# Reading a minibinder interface on a Synechocystis DUF952 protein

The surface this binder covers, on a DUF952 domain-containing protein from Synechocystis, mixes aromatic and aliphatic side chains with several charged ones. The binder is a helical miniprotein of 86 residues.

Target sequence: MAIIFHIAEVPQWALAQQRGQYEADSLAEVGFIHGATASQLPKVAHTFYAGRDGLLLLEIDSERLTSQVRWEAPVHPQTIEDINHLNQEVFPHIYGAVNLGAVVSVRPLQWQQEGFNIR

Starting binder: SPGMTEAEKAALVERVRKLQFRVVNSRKGFKDEAEKEEVVDQVVRLLELYLAGDYDSFYALLKENLESKDEHLVAGTAYFVYQMFV

Co-folded model of the target and the binder:
Amino acid sequence: MAIIFHIAEVPQWALAQQRGQYEADSLAEVGFIHGATASQLPKVAHTFYAGRDGLLLLEIDSERLTSQVRWEAPVHPQTIEDINHLNQEVFPHIYGAVNLGAVVSVRPLQWQQEGFNIR
Amino acid sequence: SPGMTEAEKAALVERVRKLQFRVVNSRKGFKDEAEKEEVVDQVVRLLELYLAGDYDSFYALLKENLESKDEHLVAGTAYFVYQMFV
Repeated sequence: MAIIFHIAEVPQWALAQQRGQYEADSLAEVGFIHGATASQLPKVAHTFYAGRDGLLLLEIDSERLTSQVRWEAPVHPQTIEDINHLNQEVFPHIYGAVNLGAVVSVRPLQWQQEGFNIR
Repeated sequence: SPGMTEAEKAALVERVRKLQFRVVNSRKGFKDEAEKEEVVDQVVRLLELYLAGDYDSFYALLKENLESKDEHLVAGTAYFVYQMFV
């Protein structure tokens, strides 16, 4: 039942359609794919993706994921507090590829002057 | 996670050098490879300070990078924090 959001780049999502599963660069680099809850998403997008184009917002039904989800605190919360006050939350981390059947919605995530079009 | 070996630290630095920085490399991304390398060097320095336990220097440099007029350095530092610490 829990919805997890993930910010993907268009080329990586296009590659996922050809491969049959989605892999963000972070999976190879740090071992998991980053996610966010609906309440976390605006701050994540604004803090870490500000001003960028070519982004998609994936809405993922975590109950359909074949990879394990762990809810983990940032490694060093003070680092996050210095960046937009995300310091006391746990974030969903997807430990493996995202099976496409778990993705229930895909839409553009567009920067418009001073913010993303996240409603 | 107590006490990383020097080999483990070196491997982590190499992984950070290989981060894609796709967010910074969008269609309005780096002017050239030298500009990208400067951002990568700055985030590697952050990681090295963190791994050395020099947290005062780490946070001072982090703040300096995030307050920079260089939008690529700001974006690259924010991306590094998200990838490594969030």

At the outset, the binder's first helix lies along the target's Glu9, Asp25 and Glu29, while its fourth helix and tail meet the target's His34, Phe48, Val75 and Phe91. All structures and binding changes here are computed, not measured. Each step makes one mutation in the current lead, the best binder so far.

## Step 1

Q: What is the expected effect on binding of mutating leucine 62 to phenylalanine?

A: Essentially none, so the starting design remains the lead. In the binder's third helix, Leu62 rests on the target's Thr79, whereas phenylalanine reaches the target's Ile83. Trading one nonpolar contact for another appears to be an even exchange.

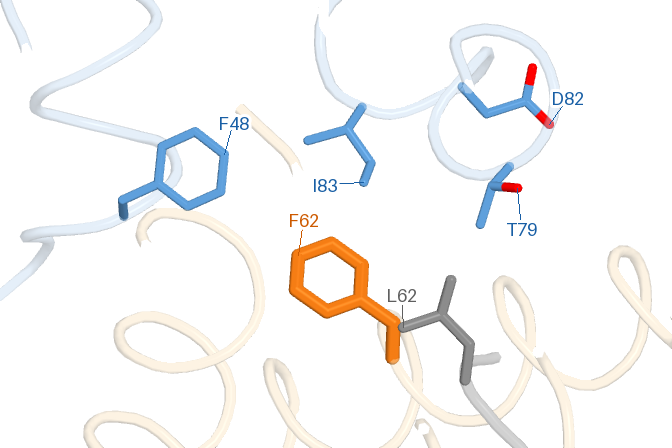
Leucine 62 to phenylalanine near target Thr79 and Ile83, with the old side chain gray, the new one orange and target residues blue. Only one of the repeated predictions is pictured each time, with dashes for its possible hydrogen bonds; only those that persist from model to model count as bonds in the text.

## Step 2

Q: If the lead acquires tyrosine 82 to valine, which way does predicted binding move?

A: Sharply downward. Tyr82, in the fourth helix, touches the target's His34, Val44, Phe48 and Tyr49 and forms a backbone hydrogen bond with His34. With valine, no reliable bound arrangement emerges, probably because a short side chain cannot fill the ring's space.

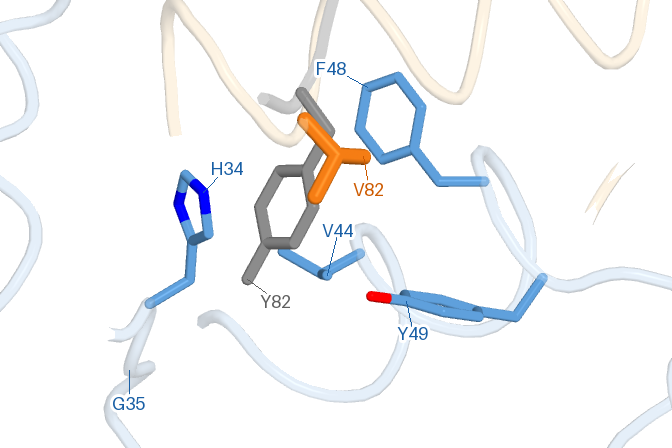
Tyrosine 82 to valine, with target His34, Val44, Phe48 and Tyr49.

## Step 3

Q: Is the valine 86 to serine variant modelled to bind more tightly or more loosely than the lead?

A: Far more loosely. The binder's terminal Val86 nestles against the target's Phe48 and Phe91 and has a backbone hydrogen bond with its His93. The serine variant cannot be placed with confidence, suggesting that these rings need a nonpolar partner.

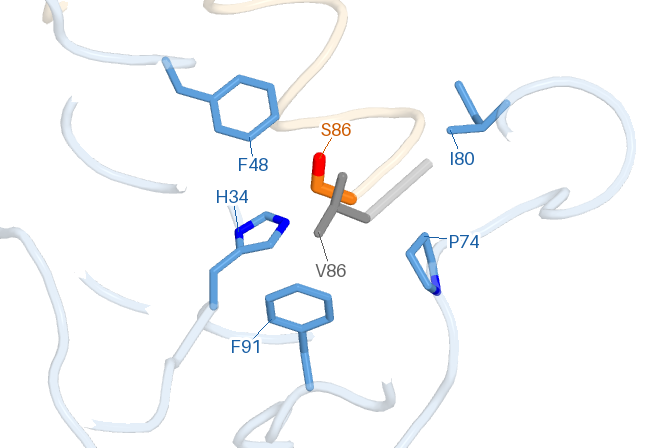
Valine 86 to serine, with target Phe48 and Phe91.

## Step 4

Q: Would you keep or drop glutamine 83 to leucine?

A: Keep it; predicted binding improves, and this becomes the current lead. In the fourth helix, Gln83 touches the target's Ser26 and hydrogen-bonds to its Glu29. Leucine retains the Ser26 contact but replaces that bond with a backbone one to the target's His34. Elsewhere, binder Arg27 gains a hydrogen bond to the backbone of target Ala50, while binder Arg22 loses some packing. The benefit may come from this broader resettling.

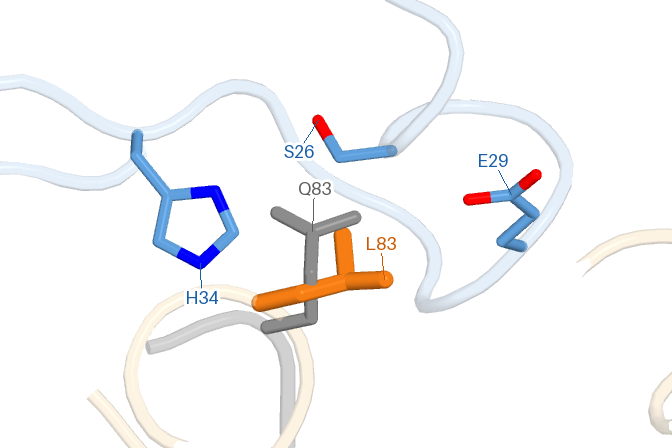
Glutamine 83 to leucine, with target Ser26, Glu29 and His34.

## Step 5

Q: Is phenylalanine 85 to tyrosine predicted to harm binding?

A: Yes, severely. Phe85, at the end of the fourth helix, lies against the target's Val75 and His76, with a backbone-to-backbone hydrogen bond to Val75. Tyrosine adds only a hydroxyl, yet the complex becomes uncertain. The site may lack room or a partner for that polar group.

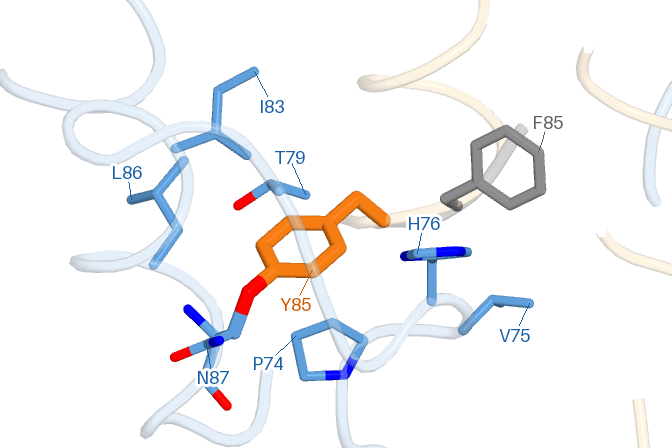
Phenylalanine 85 to tyrosine, with target Pro74, Val75 and His76.

## Step 6

Q: In brief, what should valine 81 to serine do to binding?

A: It is expected to weaken it greatly. Val81, in the fourth helix, leans on the target's Phe48, and serine yields no trustworthy docking. Serine is smaller and polar, so it plausibly covers this hydrophobic patch poorly.

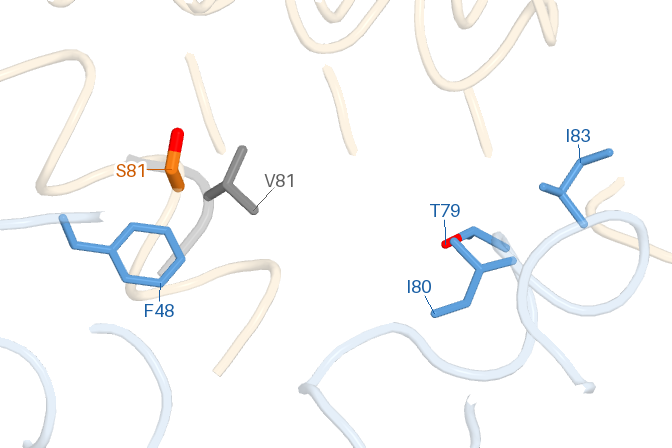
Valine 81 to serine, with target Phe48, Ile80 and Ile83.

## Step 7

Q: Suppose the lead takes on phenylalanine 85 to histidine. Where does binding go?

A: Steeply down, in the prediction. The phenyl ring's fit against target Val75 and His76 gives way to no dependable binding position. Histidine is also a flat ring, but smaller and more polar, so aromatic character alone seems insufficient.

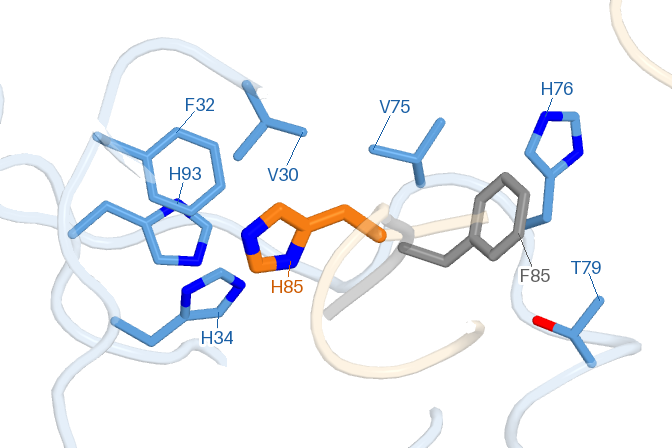
Phenylalanine 85 to histidine, the variant laid onto the earlier design's pose, with target Val75 and His76.

## Step 8

Q: Does phenylalanine 85 to glutamine tighten or loosen predicted binding?

A: It loosens it greatly. A flexible amide replaces the ring that sits on target Val75 and His76, and again no convincing complex forms. All three substitutes add polarity, which points to a preference for a nonpolar ring.

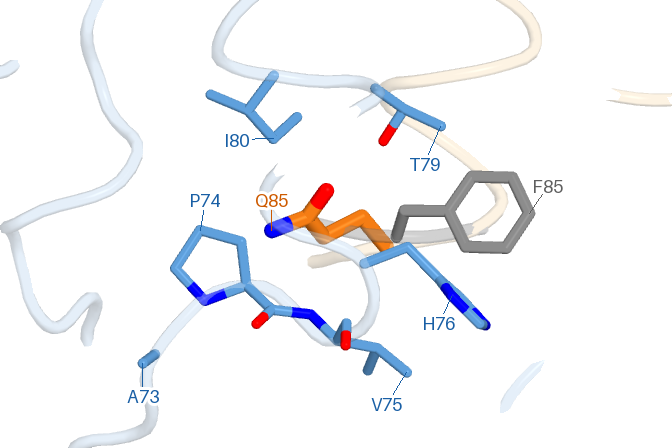
Phenylalanine 85 to glutamine, the variant laid onto the earlier design's pose, with target Val75 and His76.

## Step 9

Q: Is arginine 15 to lysine one to keep or to drop?

A: Either would do; computed binding holds level, and the lead stands. Both side chains extend from the first helix to touch the target's Glu29. Both are long and positive, which probably makes them interchangeable beside this acid.

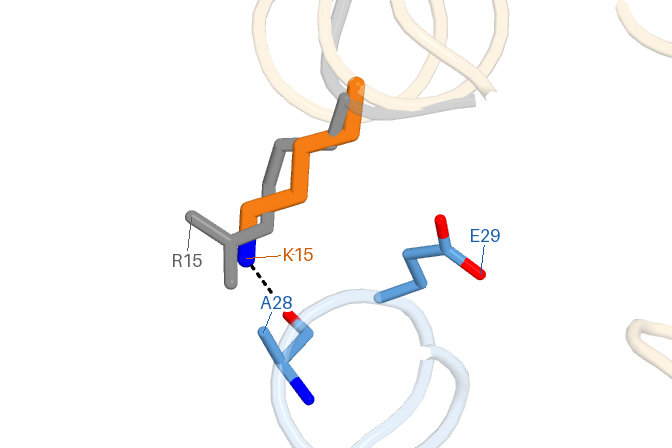
Arginine 15 to lysine, the old binder laid onto the new pose, with target Ala28 and Glu29.

## Step 10

Q: Is alanine 78 to arginine deleterious to binding?

A: No; it is predicted to be highly advantageous, and it joins the lead. Ala78, in the fourth helix, touches the target's Phe48. Arginine instead reaches the target's Asp82 to form a salt bridge, and binder Ser26 gains a backbone-to-backbone hydrogen bond with target Asp53. The charge pairing and the added bond may both contribute.

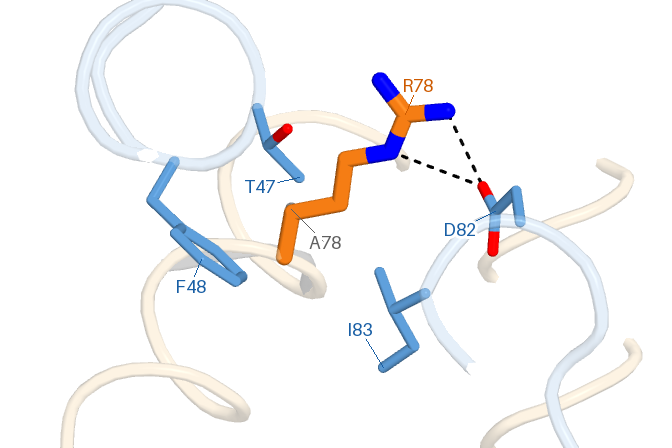
Alanine 78 to arginine, with target Thr47, Phe48 and Asp82.

## Step 11

Q: What effect is expected from tyrosine 82 to isoleucine?

A: A large loss of binding. Isoleucine preserves the backbone hydrogen bond with target His34, but of tyrosine's packing partners, His34, Val44, Phe48 and Tyr49, only Phe48 remains. Together with valine's result, this implies that the site needs the ring's reach and breadth as well as hydrophobicity.

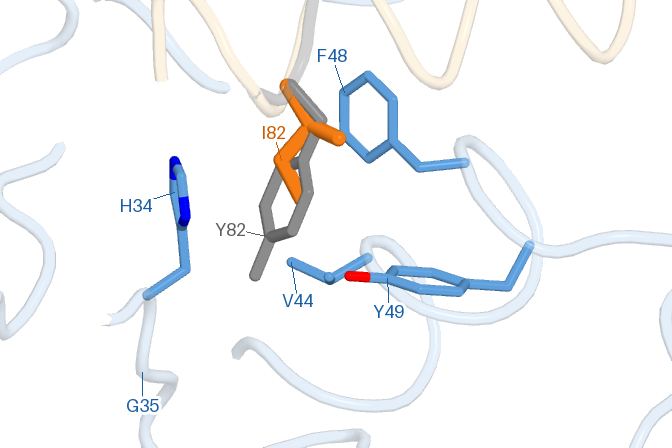
Tyrosine 82 to isoleucine, with target His34, Val44, Phe48 and Tyr49.

## Step 12

Q: Were the lead to gain serine 26 to tyrosine, which way would binding move?

A: Probably nowhere, by the model, so the lead is unchanged. The binder's Ser26, in the first helix, hydrogen-bonds to target Arg52. Tyrosine gives up that bond and spreads over the target's Pro11, Arg52, Asp53 and Gly54, keeping the backbone link to Asp53. The extra packing may merely offset the lost bond.

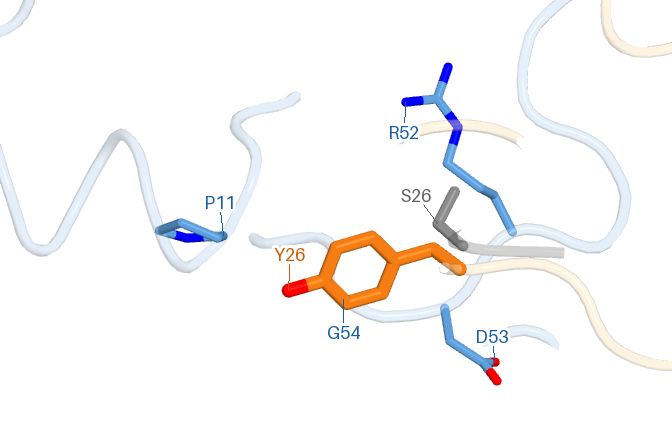
Serine 26 to tyrosine, with target Pro11, Arg52, Asp53 and Gly54.

## Step 13

Q: Made in the current lead, which now carries Arg78, does phenylalanine 85 to histidine give tighter or looser binding?

A: Much looser binding is predicted. Histidine keeps the backbone bond and packing with target Val75 and adds target Phe32, but the binder shifts. Its Arg78 loses the salt bridge to target Asp82, and its Leu12 and Leu62 lose hold of target Glu29 and Ile80, respectively. Phenylalanine may therefore help position the whole binder.

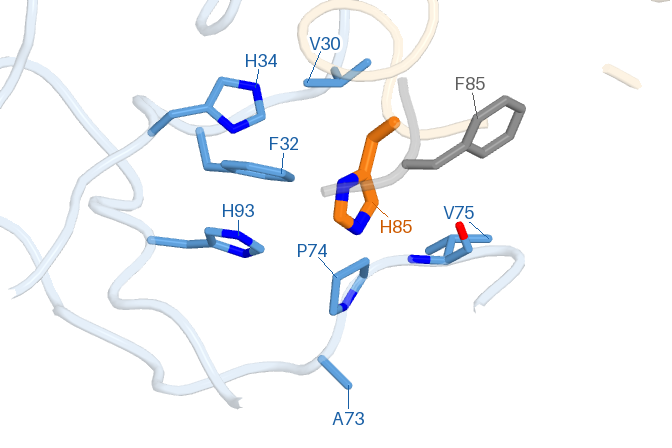
Phenylalanine 85 to histidine, with target Phe32 and Val75.

## Step 14

Q: Would you keep leucine 12 to arginine, or drop it?

A: Keep it; modelled binding improves, making this the current lead. Leu12, in the first helix, only rests against the target's Glu29. Arginine does so too, adding a salt bridge and a hydrogen bond to Glu29's backbone. Binder Arg15 also gains a salt bridge there, and binder Val16 and Leu83 close in. A positive side chain evidently complements this acid better.

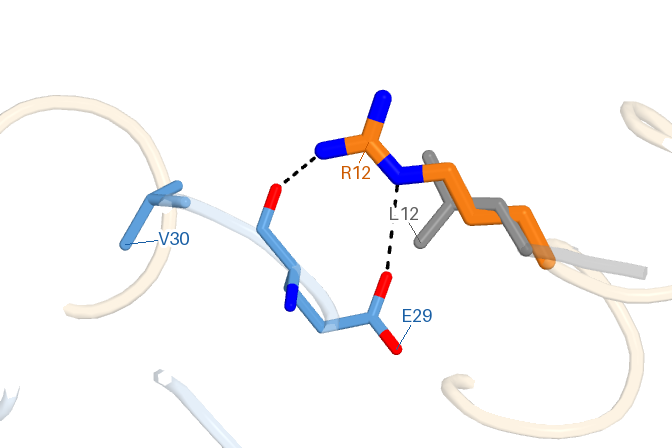
Leucine 12 to arginine, with target Glu29 and Val30.

## Step 15

Q: Does arginine 22 to valine damage predicted binding?

A: No, it is neutral, and the lead stays. Arg22, in the first helix, forms salt bridges with the target's Glu9 and Asp25, whereas valine simply touches Glu9. A new hydrogen bond from binder Tyr50 to target His76 might compensate, but the contacts do not fully explain the tolerance.

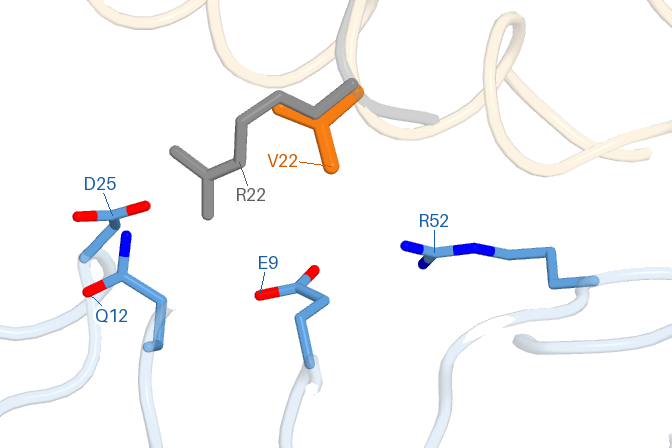
Arginine 22 to valine, with target Glu9 and Asp25.

## Step 16

Q: What is the expected effect of leucine 83 to lysine?

A: No appreciable change, so the binder retains Leu83. Lysine gives up leucine's contacts with target Ser26 and Glu29 and lies on target His34 instead, preserving the backbone bond to it. A strictly nonpolar side chain thus seems unnecessary here.

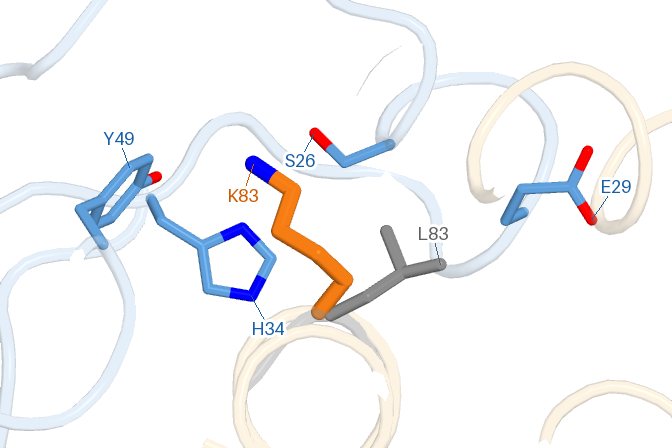
Leucine 83 to lysine, with target Ser26, Glu29 and His34.

## Step 17

Q: If the lead picks up tyrosine 79 to lysine, does binding rise or fall?

A: It stays flat in the prediction, and the mutation is not carried forward. Tyr79, in the fourth helix, sits against the target's Tyr49. Lysine hydrogen-bonds to Tyr49 but brings its positive charge near the target's Arg52, so attraction and repulsion may cancel.

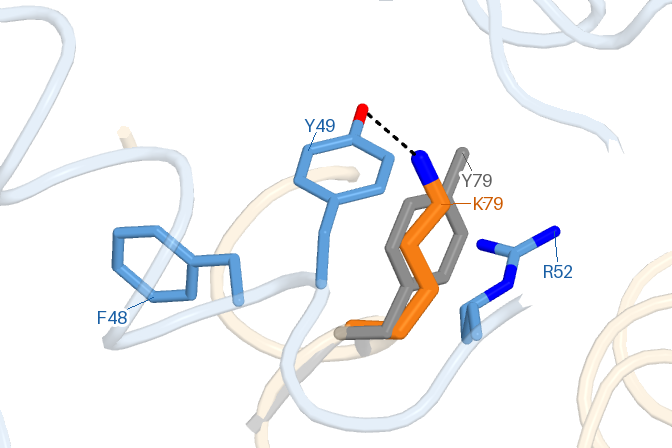
Tyrosine 79 to lysine, with target Tyr49 and Arg52.

## The final design

The best design overall combines glutamine 83 to leucine, alanine 78 to arginine and leucine 12 to arginine. It is predicted to bind far better than the starting design, with a confidently modelled interface.

Final binder: SPGMTEAEKAARVERVRKLQFRVVNSRKGFKDEAEKEEVVDQVVRLLELYLAGDYDSFYALLKENLESKDEHLVAGTRYFVYLMFV

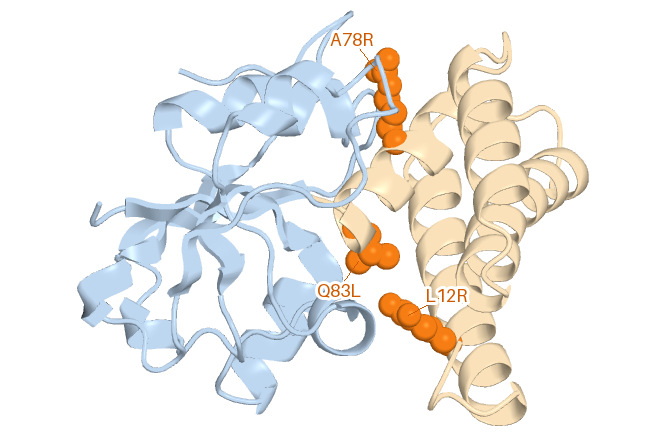
The final complex, with the target pale blue, the binder pale orange and side chains that differ from the start as orange spheres.

## What this target wants

The predictions favor a hydrophobic anchor at the binder's C-terminal end. Position 82 needs a large ring spanning the target's His34, Val44, Phe48 and Tyr49, and position 85 prefers phenylalanine against the target's Val75 and His76. Valines suit positions 81 and 86, which finish against the target's Ile80 and Ile83, and its Phe91, respectively.

Around that anchor, the models favor arginine at binder position 12, facing target Glu29, and at 78. Arg78 ends up against target Thr47 without its earlier salt bridge, so its value may extend beyond that pairing. At binder position 83, leucine is preferred to glutamine, and lysine does about as well as leucine. Binder positions 15, 22, 26, 62 and 79 each tolerate the one alternative tried.

The changes to avoid, on these predictions, are short branched side chains at binder position 82, more polar ones at 85, and serine at 81 or 86.